The starting design was a 92-residue helical minibinder against the bacterial ribonuclease VapC.

Target sequence: MRRLVIDTNIYIDWFNAGRHEEILFAREGIKHLSAVVLMELRAGAFGVRDRRLVQRVESAFAKAGRILLPSRAVFVEAGEVLRQLQVKRGFHLETSHSIVNDVLIALSARSIGATVVTQNERHYRAIESIRAFQLVVVDSP

Starting binder sequence: QEPSDEELDLLFSFFLSDDPELYREFMRKYFEELRGDGYDEYERKYEEGGLEGQAAAAAVAAEAAERKSGLTRAQRTQRMIDALKEFLAEQQ

All structures and binding effects described here were computed, not measured.

Binder helix 1 laid L11, F12, F15 and L16 across a hydrophobic patch formed by target W14, F25, V57, A60 and F61. Beside it, binder E2, D5 and D9 formed salt bridges with target R49, R52 and R56. Helices 2 and 3 met the loop around target R27, helix 4 touched target E22, A26 and V136, and helix 5 rested against target W14, A17 and G18.

## Variant 1: A65R

A65R left predicted binding essentially unchanged, so the starting design remained the running best. In helix 4, the alanine had made no lasting contact. The arginine formed a salt bridge with target E21, but the bridge between binder E2 and target R49 was lost, possibly offsetting it.

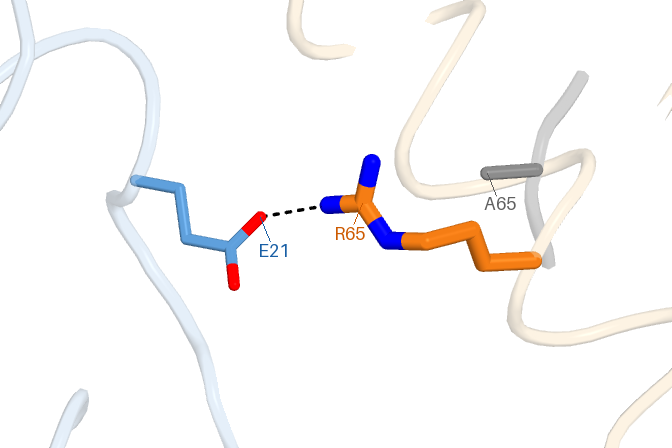
A65R near target E21, with the old side chain in gray, the new one in orange and the target in blue. The close-ups each come from a single predicted structure, whose polar contacts are dashed; a bond that most other predictions lack is treated as absent in the text.

## Variant 2: Q54R

With Q54R, predicted affinity decreased. The helix 4 glutamine had rested against target A26. The variant could not be placed reliably on the target, so no new contacts were available to explain the drop.

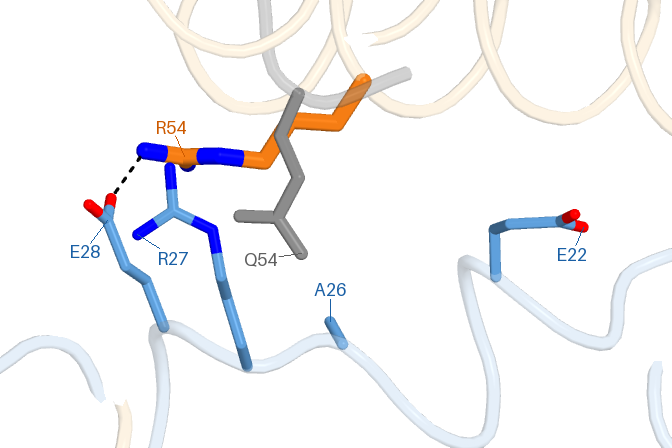
Q54R with target E22, A26, R27 and E28.

## Variant 3: L11I/D18F/R24E

L11I/D18F/R24E ranked worse than the running best. Binder L11 had contacted target F25, loop residue D18 had grazed target M1, I30 and R66, and binder R24 had lain against the similarly charged target R27. Reversing that charge looked chemically reasonable, but the resulting pose was uncertain and the swaps could not be judged separately.

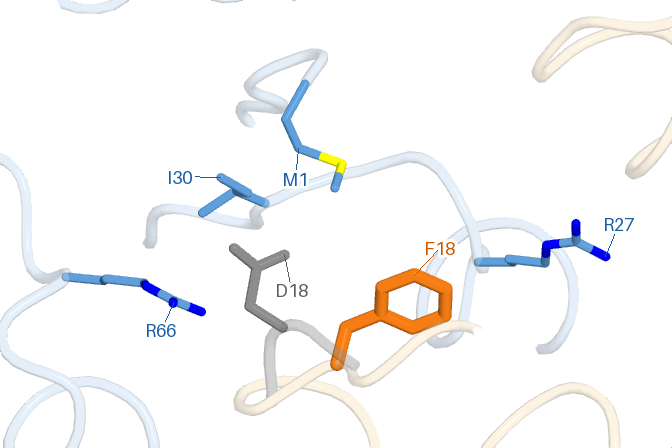
D18F with target M1, R27, I30 and R66.

## Variant 4: Y23R

Y23R improved predicted binding and became the running best. In helix 2, the tyrosine had hydrogen-bonded to the backbone of target F25 and leaned on target A26 and R27. The arginine stayed against target R27 and bonded to the backbone of target A26, R27 and G29. Its long, donor-rich side chain probably suited the loop's carbonyls. Elsewhere, binder R35 gained a salt bridge with target E21.

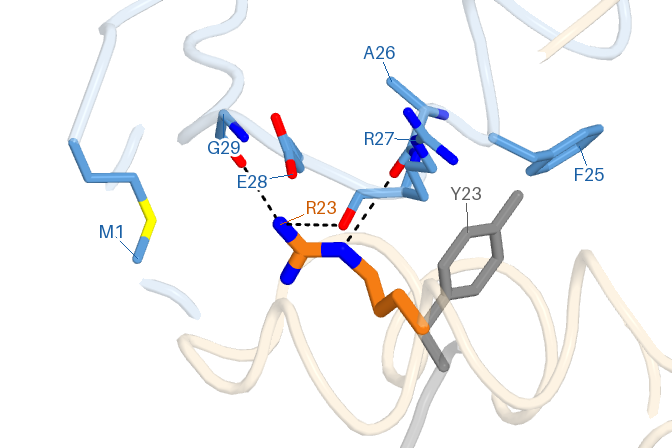
Y23R beside target M1 and the loop from F25 to G29.

## Variant 5: P3H/R24Y/A61N

P3H/R24Y/A61N underperformed the new running best in silico. Binder H3 kept the proline's backbone hydrogen bond to target R52. Binder Y24 still touched target R27 but lacked the salt bridge that the arginine now made with target E28, and binder N61 only brushed target E22, where the alanine had sat snugly. Either loss could have contributed.

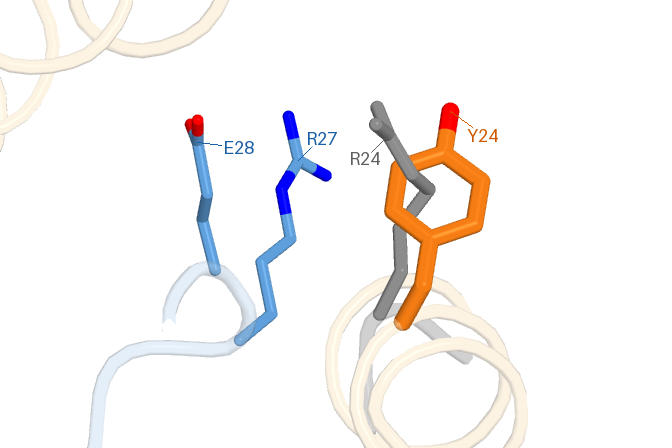
R24Y with target R27 and E28.

## Variant 6: F15L/R23Y/Q54A

Predicted binding was reduced by F15L/R23Y/Q54A. Binder L15 touched target F25 and K31 but lost the phenylalanine's contact with target A26 and its backbone hydrogen bond to target K31. Binder Y23 shifted the loop hydrogen bonds to target F25 and A26, while Q54A removed a hydrogen bond to target R2. No single swap could be blamed from this variant.

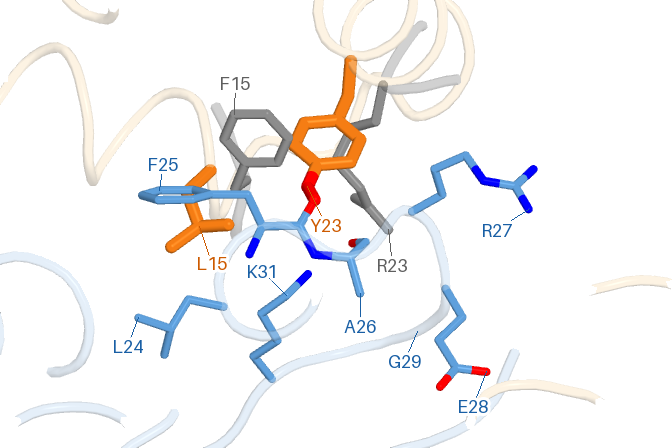
R23Y and F15L with target L24 through G29 and K31.

## Variant 7: R24D

The single swap R24D ranked worse. In helix 2, it replaced a like-charge approach to target R27 with a salt bridge, but gave up the bridge to target E28. Bridges from binder E43 to target R27 and from binder R35 to target E21 also disappeared, suggesting that the wider charge network lost more than the new pair supplied.

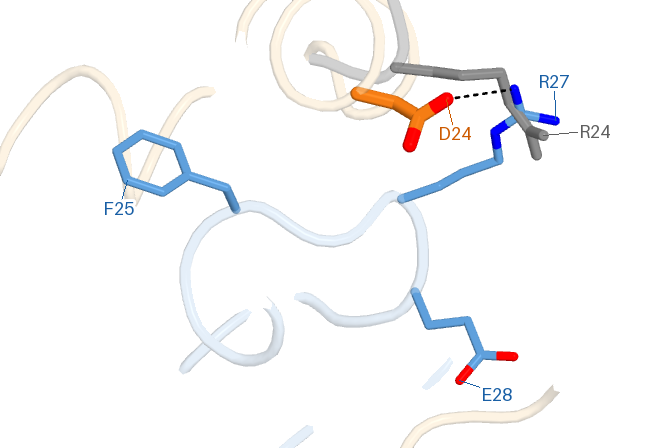
R24D with target F25, R27 and E28.

## Variant 8: F15R

Predicted affinity decreased sharply with F15R. The helix 1 phenylalanine had covered target F25 and A26, with a backbone hydrogen bond to target K31. No dependable binding arrangement emerged for the arginine, plausibly because burying a charge against this nonpolar surface was costly.

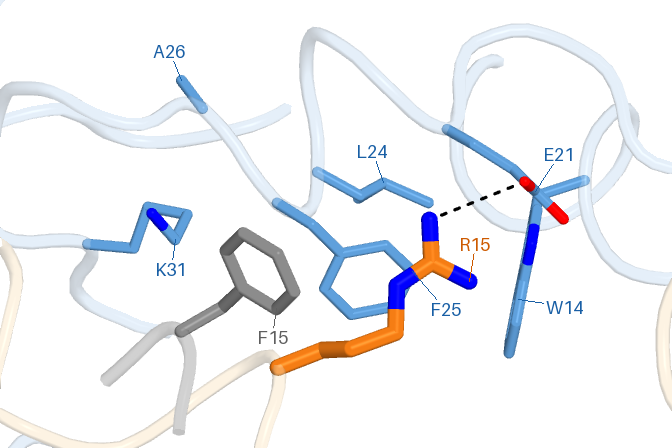
F15R with target W14, F25, A26 and K31 among its neighbors.

## Variant 9: P3H/D5Q/R73H

P3H/D5Q/R73H ranked far worse. Binder H3 preserved the backbone bond to target R52, but neutral Q5 lost the aspartate's salt bridges with target R52 and R56. In helix 5, H73 stayed against target A17 and G18 but no longer reached target W14 or the backbone of target F15, bonding to that of target G18 instead. Both the lost charge pairing and the shorter reach may have mattered.

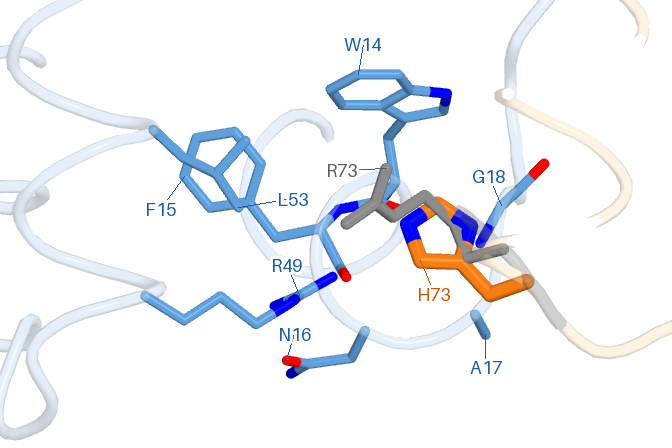
R73H with target W14 through G18, R49 and L53.

## Variant 10: A58W

A58W outperformed the running best in silico and was carried forward alongside Y23R. The helix 4 alanine had touched only target I23. The tryptophan spread across target L4, E22, I23, A26 and V117 and hydrogen-bonded to the backbone of target E22. The large ring apparently filled a mostly hydrophobic hollow that a methyl group had left open.

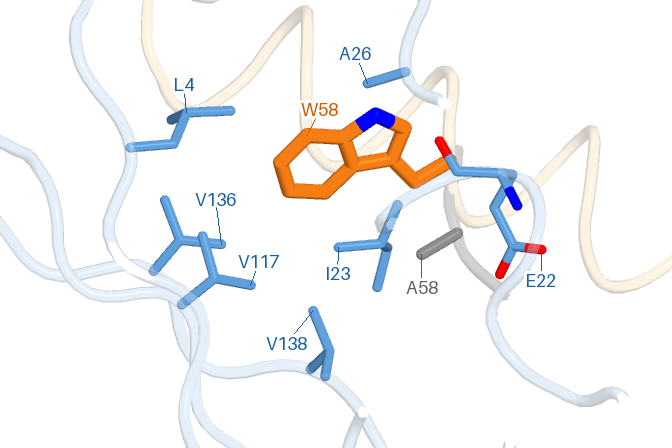
A58W among target L4, E22, I23, A26 and V117.

## Variant 11: R23F

R23F greatly reduced predicted binding. The phenylalanine still lay against target R27 but could not replace the arginine's hydrogen bond to that residue's backbone. Helix 1 also lost contacts with target K31 and the salt bridge from binder D5 to target R56, which may have deepened the drop.

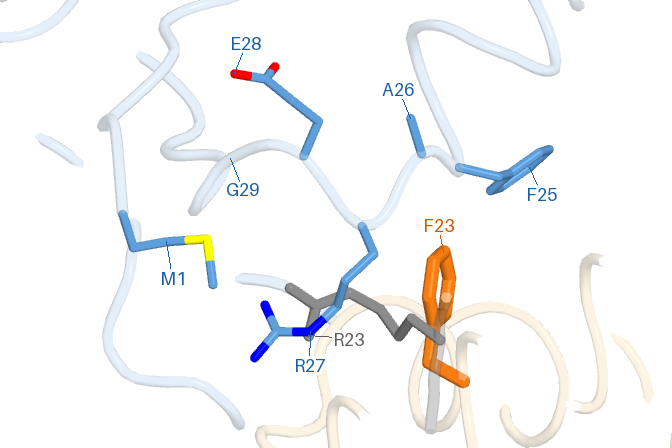
R23F beside target M1 and F25 through G29.

## Variant 12: R23Y

Restoring the tyrosine with R23Y ranked worse. Its hydrogen bonds went to the backbone of target F25 and A26 rather than target R27, and binder F15 and L16 lost their contacts with target K31. The milder penalty than with phenylalanine suggested that the hydroxyl's bonds partly compensated.

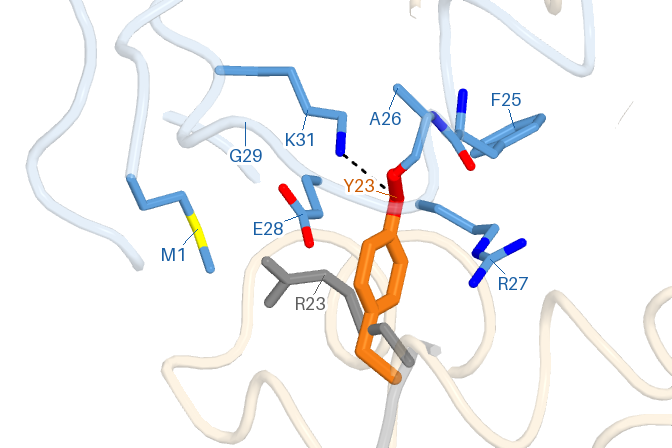
R23Y with target M1, F25 through G29 and K31.

## Variant 13: A61V

A61V underperformed in silico. The helix 4 alanine had sat against target E22, whereas the valine found no consistent partner, and binder W58 lost touch with target L4 and V117. A branched side chain one turn away may have disturbed the tryptophan's fit.

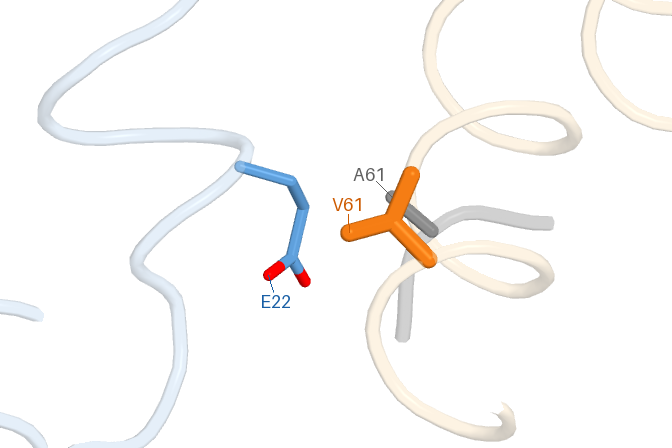
A61V next to target E22.

## Variant 14: P3G

With P3G, predicted affinity decreased. This position in the binder's N-terminal loop kept its backbone hydrogen bond to target R52, so local contacts did not explain the result. Glycine may have loosened the loop. Farther away, binder W58 lost target L4 and binder R73 lost target W14.

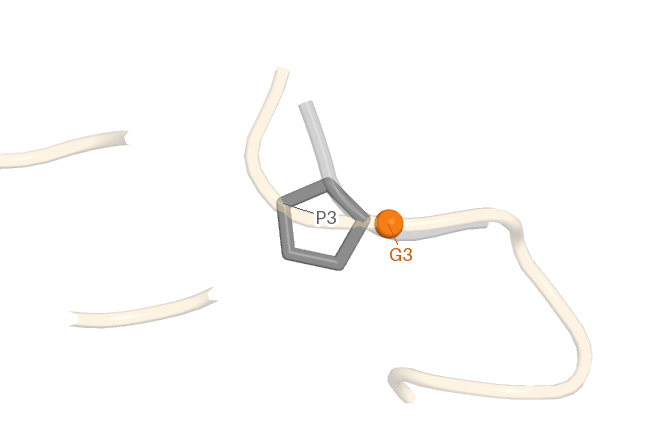
P3G, with no target residue near enough to be drawn.

## Variant 15: E2M

E2M ranked far worse than the running best. The loop glutamate had touched target R49, and the methionine extended that contact to target R52 and L53. However, binder D5 lost its salt bridge with target R56, and binder L16 slipped off target K31 and A64. Negative charge beside these arginines was probably worth more than added nonpolar contact.

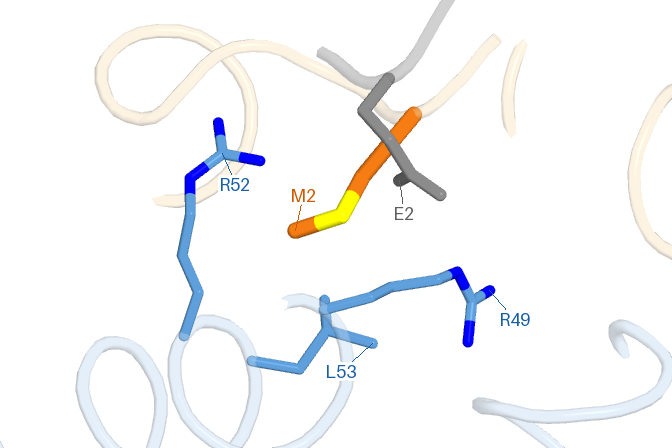
E2M with target R49, R52 and L53.

## Variant 16: L8G

L8G caused a large decrease in predicted affinity. The leucine had lain along target R56, and the glycine variant had no trustworthy modelled position. Removing the side chain likely cost that contact and may also have destabilized helix 1.

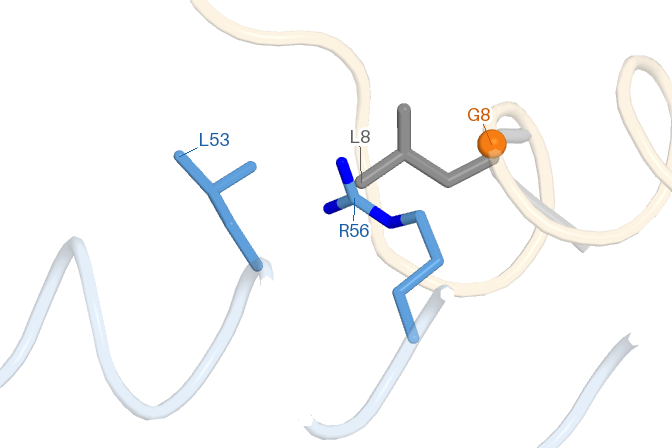
L8G with target L53 and R56.

## Variant 17: D9Q/L16K/L51R

D9Q/L16K/L51R underperformed by a wide margin in silico. Binder D9 had paired with target R56, binder L16 had nestled against target K31, A60, F61 and A64, and binder L51 had met target R2, T115 and V136. The variant's placement was uncertain. Removing an acid and putting positive charges into leucine sites bordered by basic target residues could each have hurt.

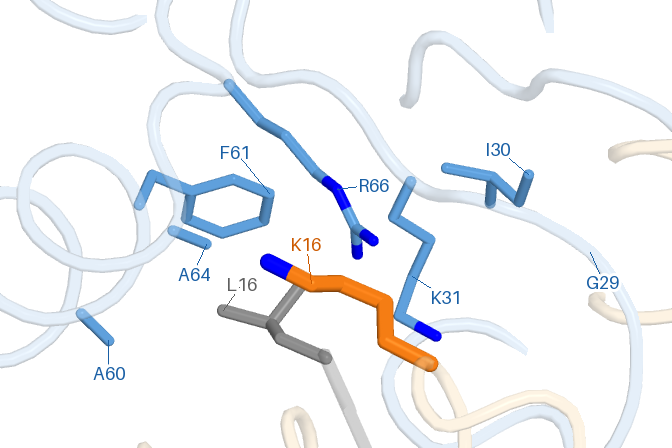
L16K, laid onto the earlier design's pose, with target K31, A60, F61, A64 and R66.

## Variant 18: R23D

Predicted binding was reduced with R23D. The aspartate touched target R27 but formed no salt bridge despite the opposite charge, and the arginine's hydrogen bond to that residue's backbone was gone. Binder L16 also lost target K31. An acid here was apparently not enough by itself.

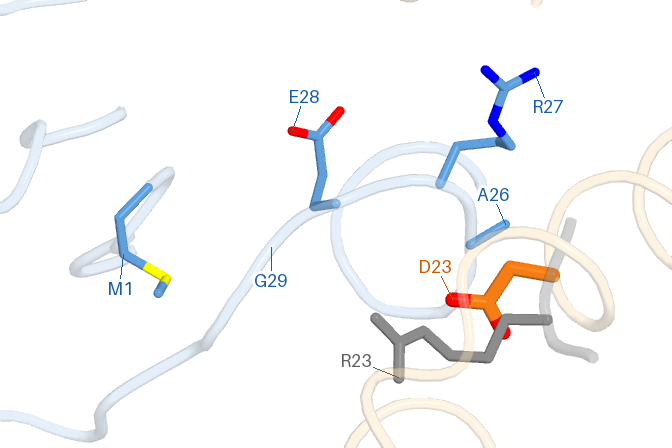
R23D with target M1 and A26 through G29.

## Variant 19: P20E/R23E/A65R

P20E/R23E/A65R greatly increased predicted affinity and became the running best. Binder E20 kept the proline's contact with target M1 and added target E28, despite their shared charge. Binder E23 lay against target R27 without the arginine's hydrogen bond. Binder R65, unlike the alanine, reached target E21 and E22 and formed a salt bridge with the latter, while binder R76 gained one with target E21.

Better pairing with this acidic patch may have helped. Yet A65R alone had been neutral in the starting design, so no swap could take sole credit, and the contacts did not fully explain the size of the gain.

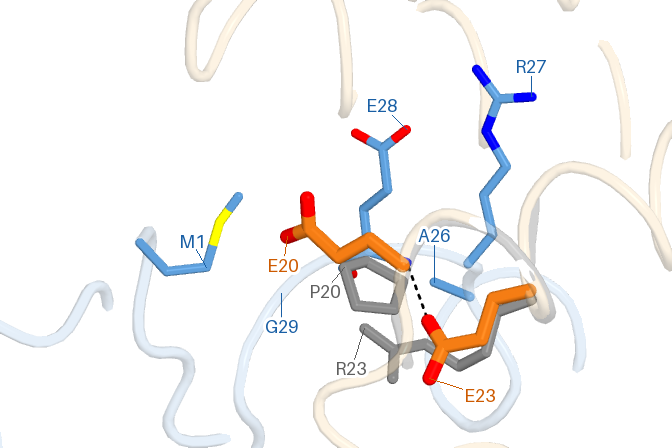
R23E and P20E with target M1 and A26 through G29.

## The best design and what the predictions favored

The overall best was variant 19, which carried P20E/Y23E/A58W/A65R relative to the starting design. It ranked far better than the start, and its interface was predicted with confidence.

Final binder sequence: QEPSDEELDLLFSFFLSDDEELEREFMRKYFEELRGDGYDEYERKYEEGGLEGQAAAWAVAAEARERKSGLTRAQRTQRMIDALKEFLAEQQ

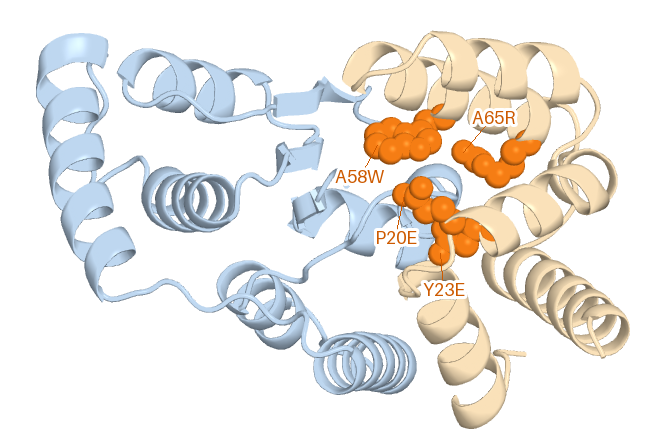
The whole final complex, with the target in pale blue, the binder in pale orange and side chains that differ from the start as orange spheres.

The predictions favored a hydrophobic face on binder helix 1, with L11, F12, F15 and L16 covering the patch around target W14, F25 and A60. Next to it, they favored acids at binder positions 2, 5 and 9 facing target R49, R52 and R56, supported by binder P3 and L8. Single swaps supported positions 2, 3, 8 and 15, while the case for the others rested on contacts or combined swaps.

On helix 4, they favored tryptophan at binder position 58, reaching target L4, I23 and V117, with a small alanine at 61 and glutamine retained at 54. In the best design, binder R35, R65 and R76 matched target E21 and E22, while binder R24 and E43 paired with target E28 and R27, respectively. Binder position 23 depended on context: arginine led among single swaps, but glutamate served in the best combination.

The changes to avoid, by these predictions, were positive charge on the hydrophobic face of helix 1, loss of the N-terminal acids, glycine at binder position 3 or 8, phenylalanine at 23, extra bulk at 61, and a lone aspartate swap at 23 or 24 facing target R27.